# Designing a minibinder against ribosomal protein uS9

The target is uS9, a protein of the small subunit of the bacterial ribosome.

Target sequence: MEELKTESINLEPIEKNYLEGIGRRKTAVARVRIYKNRSQEPFNIYINDVYYKNYFKSIELVKIVDAPLRKLKLQNLLRVTVKVKGGGFRGQAEATRLGLARAIVKLIPEAKTRLKRSGFLTRDPRVVERKKYGKKKARKSPQWHKR

The site combines a loop from Lys73 to Leu77, a helical patch spanning Leu107 to Arg114, and a strand carrying Lys36. It mixes greasy side chains with charged ones, mostly positive. The binder, 63 residues long, lays two helices against it.

Starting binder: GEEEEREEIIRFFARYVRRMLREMREEAGEEGVPEEEIRFFLRIMLRALARYLSSIGEEEEEQ

Predicted structure:
Amino acid sequence: MEELKTESINLEPIEKNYLEGIGRRKTAVARVRIYKNRSQEPFNIYINDVYYKNYFKSIELVKIVDAPLRKLKLQNLLRVTVKVKGGGFRGQAEATRLGLARAIVKLIPEAKTRLKRSGFLTRDPRVVERKKYGKKKARKSPQWHKR
Amino acid sequence: GEEEEREEIIRFFARYVRRMLREMREEAGEEGVPEEEIRFFLRIMLRALARYLSSIGEEEEEQ
Repeated sequence: MEELKTESINLEPIEKNYLEGIGRRKTAVARVRIYKNRSQEPFNIYINDVYYKNYFKSIELVKIVDAPLRKLKLQNLLRVTVKVKGGGFRGQAEATRLGLARAIVKLIPEAKTRLKRSGFLTRDPRVVERKKYGKKKARKSPQWHKR
Repeated sequence: GEEEEREEIIRFFARYVRRMLREMREEAGEEGVPEEEIRFFLRIMLRALARYLSSIGEEEEEQ
């Protein structure tokens, strides 16, 4: 079963032109590569050589993974391959989303602001005040134009 | 060749832009798509197209 997938489809396109983004979430690490998608099929996304909807069997996780493409309407333009390891499926999906967003920013720097506002690039709150004396949360980013 | 590949990419983007605009209008329904969303979409498409065409030239493959 697994051998069939490996033999029938190679993940590398003929041309080596790809952009890569690395995403991490908890112990999950995802290496995401984006390529031109000449097949025109939407959401051409493969995770560890498995189509992403078959790899992530929860619709919620599937939506996490393809959100950056959907947000920017790039779903038919990019072919995505992911090698992910570590963590559980949710961590892997979130690591993949971050890696994909990072790769997209390399392709289209203008997309960075929208991806950041959507939360696809900002996933790591430095949880440093959990062990402080008592509860003191200056949880705020002091954005002056944010009223 | 290289010229044929560029033309194929341009044609693909053109078809994709037209399809996405149609779908956006259908989803928006009665009043259509806000102009700001159309402009953003078109800018993303233009950037993607420009990057795809220049990556044929090799400056994108430093990694």

All structures here are computed, and every verdict on binding comes from a prediction rather than a measurement. Each mutant is compared with the baseline, the best design up to that point.

## 1. R19A

R19A is predicted to be damaging. In helix 1, the binder's Arg19 hydrogen-bonds to the target's Asn76. Alanine has neither the reach nor the donor groups for this, and the mutant finds no reliable binding position.

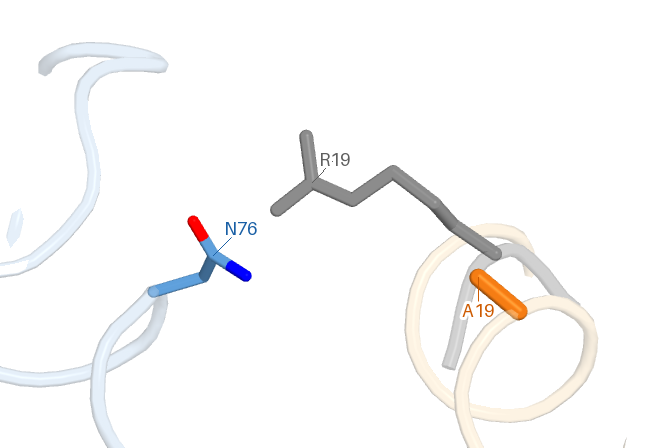
R19A beside the target's Asn76, with the old side chain in gray, the new one in orange and target residues in blue. Only one of the repeated predictions is pictured each time, with dashes for its possible hydrogen bonds; some don't hold up in repeat predictions, and the text doesn't count them.

## 2. E5N and Y52K

With E5N and Y52K, predicted affinity falls sharply. Glu5, in helix 1, only grazes the target's Arg38, whereas Tyr52, in helix 2, rests against the target's Lys36 and hydrogen-bonds to its Leu77 backbone. Placement becomes uncertain. Putting lysine beside lysine is a plausible cause, though the mutations are not separated.

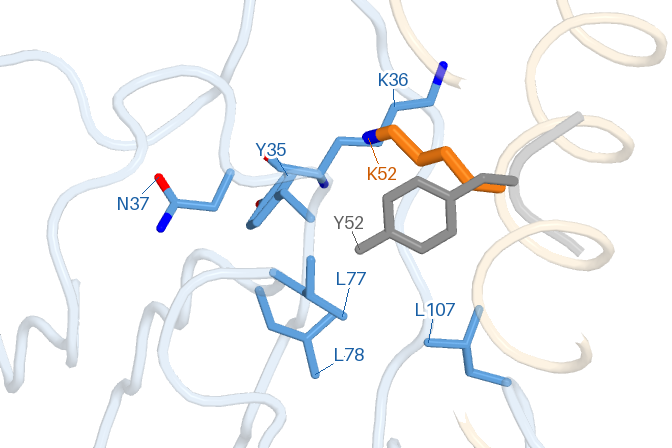
Y52K, overlaid on the baseline pose, near the target's Lys36, Asn37 and Leu77.

## 3. S55Q

S55Q comes out ahead in the prediction. Near the end of helix 2, Ser55 makes a backbone hydrogen bond with the target's Asn17. Glutamine instead lies against the target's Lys36, probably helped by its extra length. This mutant becomes the baseline.

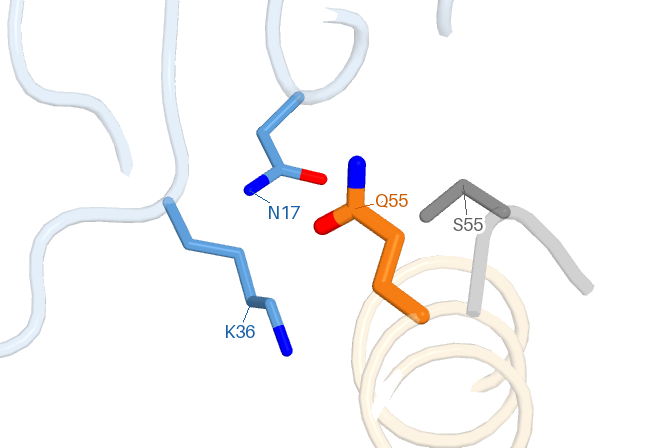
S55Q with the target's Asn17 and Lys36.

## 4. F40Q

F40Q is expected to be a much weaker binder. The Phe40 ring in helix 2 sits against the target's Leu72, Ala111 and Arg114. Polar glutamine likely suits this largely greasy surface poorly, and no dependable complex emerges.

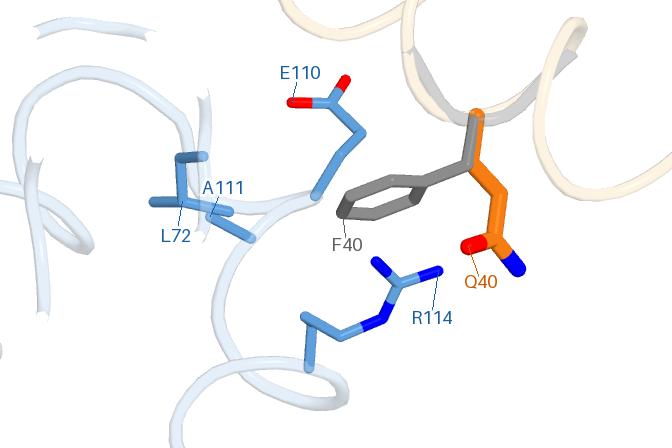
F40Q, overlaid on the baseline pose, by the target's Leu72, Ala111 and Arg114.

## 5. E2P and M20K

E2P plus M20K lands far behind in the prediction. In helix 1, Glu2 has no lasting target contact, while Met20 leans on the target's Lys73. The new lysine may repel Lys73, and proline may disturb the helix's start. Either could explain why the docking becomes unclear.

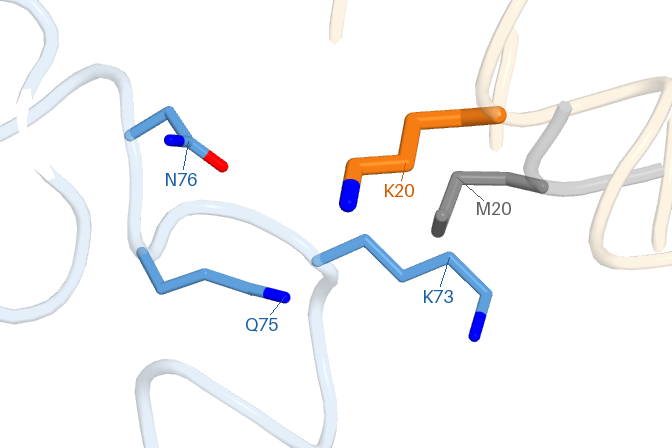
M20K near the target's Lys73, Gln75 and Asn76.

## 6. Y52L

Y52L is predicted to be severely damaging. In the current baseline, Tyr52 touches the target's Lys36 and hydrogen-bonds to its backbone at both Asn37 and Leu77. Leucine has no ring or hydroxyl and yields no trustworthy pose, suggesting that greasiness alone is insufficient.

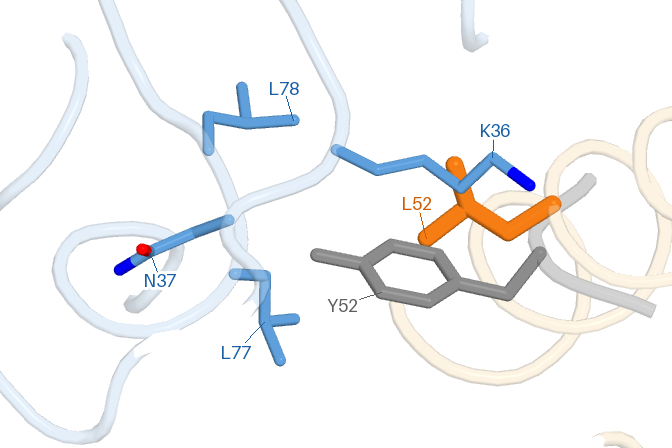
Y52L among the target's Lys36, Asn37, Leu77 and Leu78.

## 7. R43A

R43A sends predicted affinity steeply down. Arg43, in helix 2, lies along the target's Glu110. Alanine removes both the long chain and the complementary charge, which may be why the binder no longer settles in a clear position.

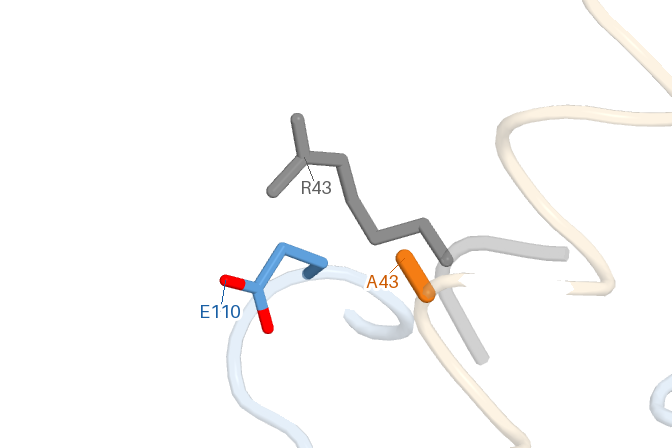
R43A next to the target's Glu110.

## 8. A48G and E62I

Together, A48G and E62I give a far weaker predicted binder. Ala48, in helix 2, just brushes the target's Leu77 and Ile108, and Glu62 in the tail makes no persistent contact. So little contact hardly explains losing a reliable pose, though glycine might loosen the helix.

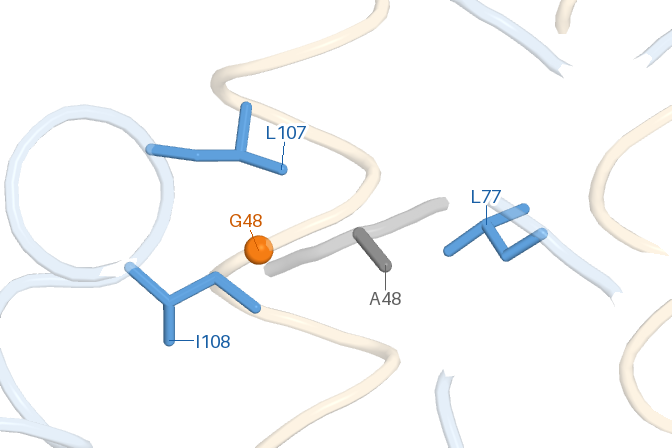
A48G facing the target's Leu77, Leu107 and Ile108.

## 9. M24S and Q55H

The M24S and Q55H mutant trails badly in the prediction, with its placement unresolved. Met24, in helix 1, touches the target's Lys73, and Gln55 touches its Lys36. Short serine and stiffer histidine may each fit a lysine's stem less well, but their effects cannot be told apart.

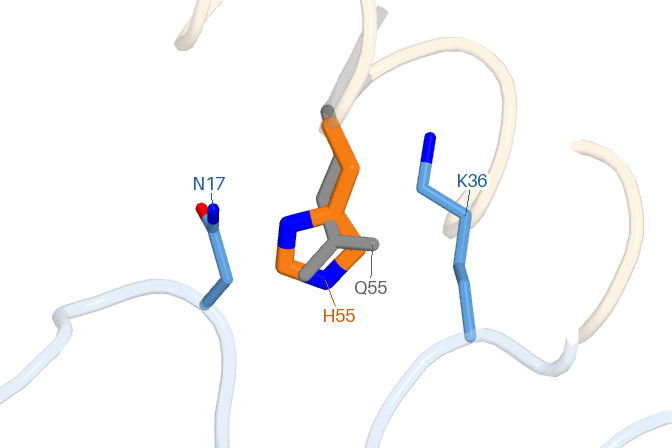
Q55H, overlaid on the baseline pose, with the target's Asn17 and Lys36.

## 10. I44M and I56M

I44M with I56M is predicted to be very damaging. Ile44, in helix 2, nestles against the target's Ile108, Glu110 and Ala111, while Ile56, just past the helix, skims its Lys36. Both positions stay hydrophobic, yet no convincing complex forms, so branched shape may matter at one or both.

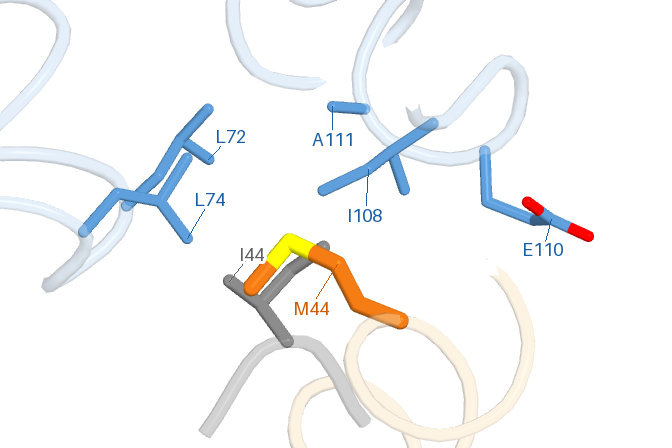
I44M near the target's Ile108, Glu110 and Ala111.

## 11. Y52D

For Y52D, predicted affinity drops heavily. Aspartate could in principle pair with the target's Lys36, but it is probably too short to replace tyrosine's packing and its bonds to the target backbone. The binding position is again indeterminate.

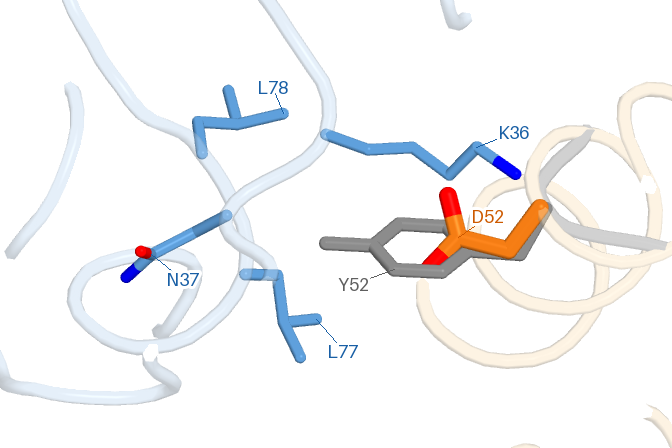
Y52D, overlaid on the baseline pose, near the target's Lys36, Asn37 and Leu77.

## 12. Y16F

Y16F comes out well behind in the prediction. Tyr16, in helix 1, covers the target's Lys73, Asn76 and Leu77 and hydrogen-bonds to the Lys73 backbone. Removing only the hydroxyl leaves no reliable pose, which points to that bond as an anchor.

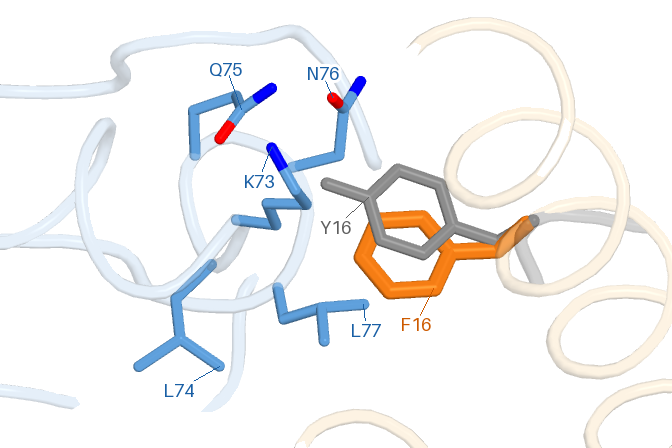
Y16F, overlaid on the baseline pose, along the target loop from Lys73 to Leu77.

## 13. F40Y

F40Y is expected to bind much more weakly. The ring that meets the target's Leu72, Ala111 and Arg114 remains, but the added hydroxyl leaves the docking in doubt. Taken with F40Q, this suggests that the spot disfavors polar groups.

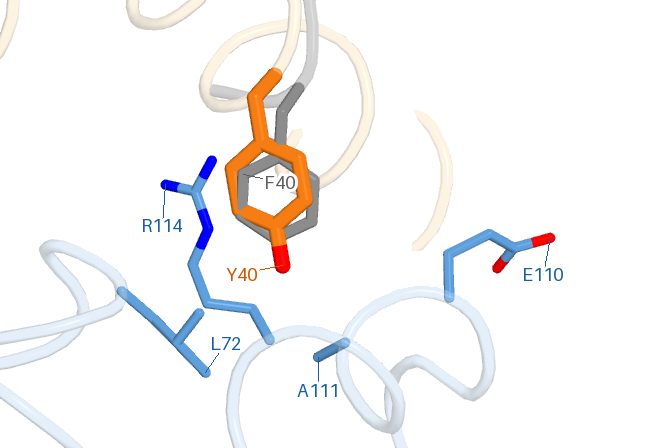
F40Y by the target's Leu72, Ala111 and Arg114.

## 14. E5Q and F12I

Combining E5Q and F12I cuts predicted affinity drastically. In this baseline, Glu5 forms a salt bridge with the target's Arg38, and Phe12, also in helix 1, contacts its Gln40 and Leu77. A charge and a ring disappear together, and either loss might account for the uncertain placement.

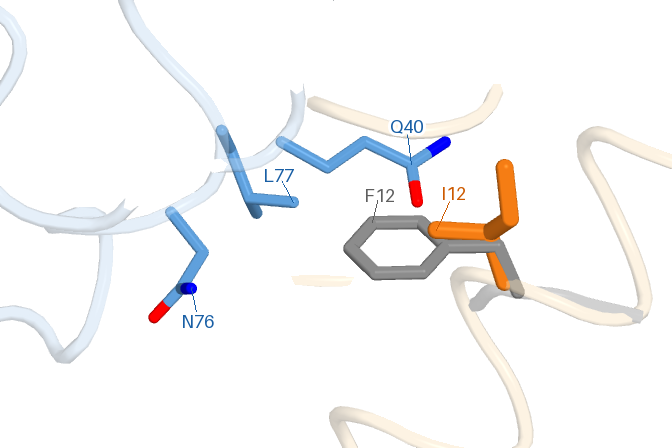
F12I, overlaid on the baseline pose, near the target's Gln40 and Leu77.

## 15. I56V

I56V falls behind in the prediction. Ile56 has only a glancing contact with the target's Lys36, and the smaller valine keeps no steady one. Elsewhere, the binder's Tyr16 stops packing against the target's Lys73, and Ile44 against Glu110, so the trimming may subtly alter how the binder sits.

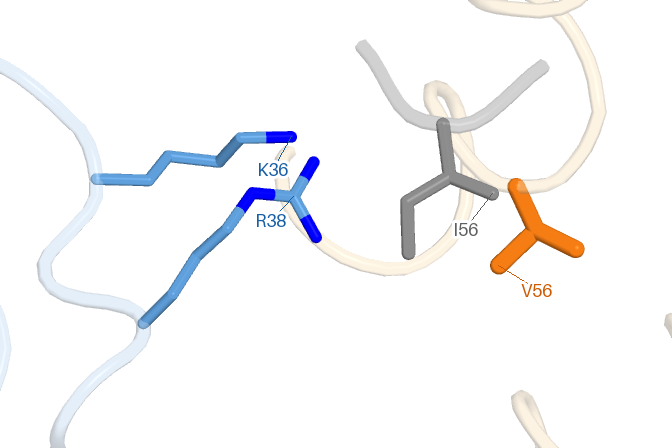
I56V with the target's Lys36 and Arg38.

## 16. E5D and M24H

E5D and M24H together are predicted to be highly damaging, and no clear pose results. Aspartate keeps Glu5's charge but may fall short of the target's Arg38. Histidine may follow the target's Lys73 less closely than flexible Met24 does. Neither effect is isolated.

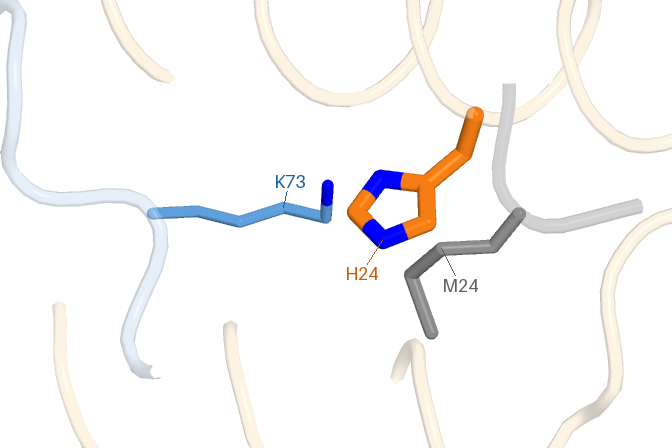
M24H beside the target's Lys73.

## 17. R51F and E58R

With R51F and E58R, predicted affinity rises sharply. Arg51, in helix 2, contacts only the target's Leu107, while phenylalanine also reaches its Leu19, Tyr35 and Lys36, a largely hydrophobic surface that plausibly suits a ring. In the tail, Glu58 has no stable partner, but arginine hydrogen-bonds to the target's Ile14 backbone.

The binder shifts position, and its Ile44 loses touch with the target's Glu110. Either mutation could drive the gain, and both enter the baseline.

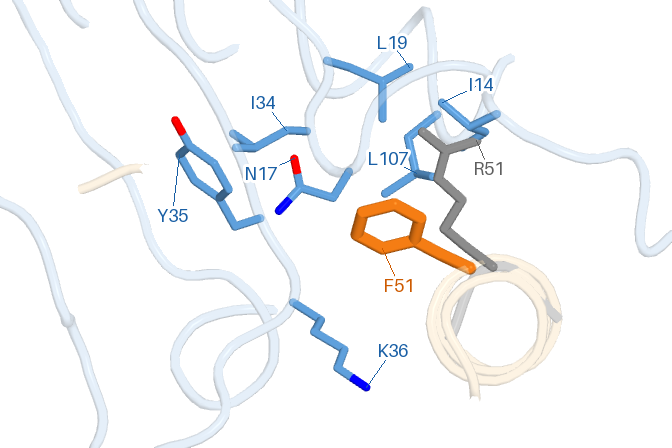
R51F, with the old binder overlaid on the new pose, among the target's Leu19, Tyr35, Lys36 and Leu107.

## 18. E61D

E61D is predicted to be tolerated, with essentially no change. Neither glutamate nor aspartate holds a target contact at this tail position, so shortening the side chain probably matters little. The baseline keeps Glu61.

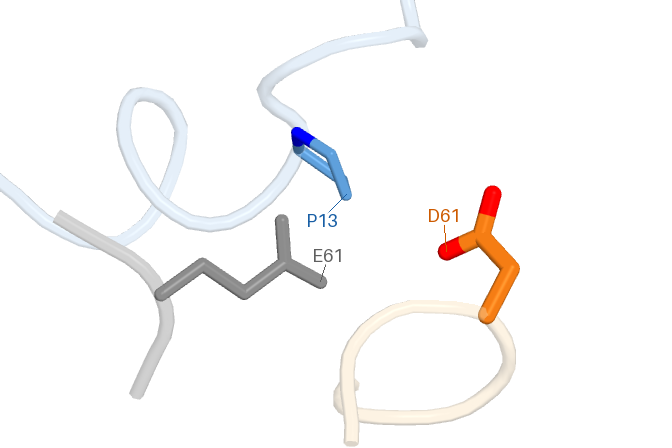
E61D, with the old binder overlaid on the new pose, and the target's Pro13.

## What the predictions favor

The best design carries S55Q, R51F and E58R. It is expected to be a far stronger binder than the start, and its interface is modelled with confidence.

Final binder: GEEEEREEIIRFFARYVRRMLREMREEAGEEGVPEEEIRFFLRIMLRALAFYLSQIGREEEEQ

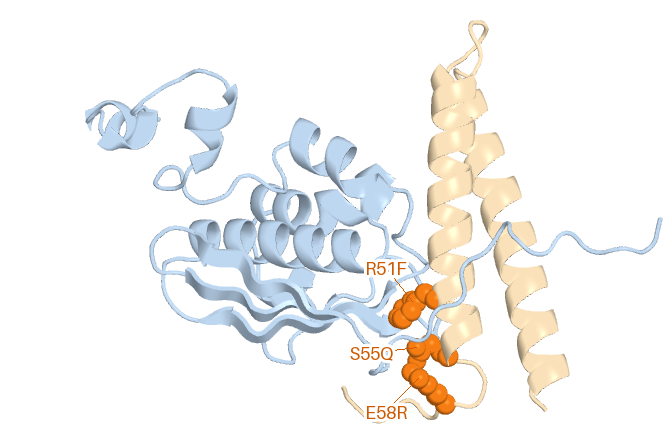
The final complex, with the target in pale blue, the binder in pale orange and side chains that differ from the start as orange spheres.

The predictions favor specific aromatics on the binder: tyrosines at 16 and 52 to bond with the target's backbone, and phenylalanine at 40 against its Leu72 and Ala111. Around them, the binder's Phe12, Phe13 and Met45 cover the target's Leu77; Met20, Met24 and Phe41 flank its Lys73; and Ile44 meets its Leu74 and Ile108. These last positions were changed only in pairs or not at all, so their needs are less certain.

Long polar side chains complete the interface, with the binder's Arg19 at the target's Asn76, Arg43 and Arg47 at Glu110, and Gln55 at Lys36. The binder's Glu37 and Glu5 form salt bridges with the target's Arg114 and Lys36, respectively. Phe51 and Arg58, favored as a pair, extend the binder's reach to the target's Leu19, Tyr35 and Ile14.

The changes to avoid are polar groups at binder position 40, removal of the hydroxyl at 16 or the tyrosine at 52, and trimming of Arg19, Arg43 or Ile56. At this site, even a conservative swap can carry a large predicted cost.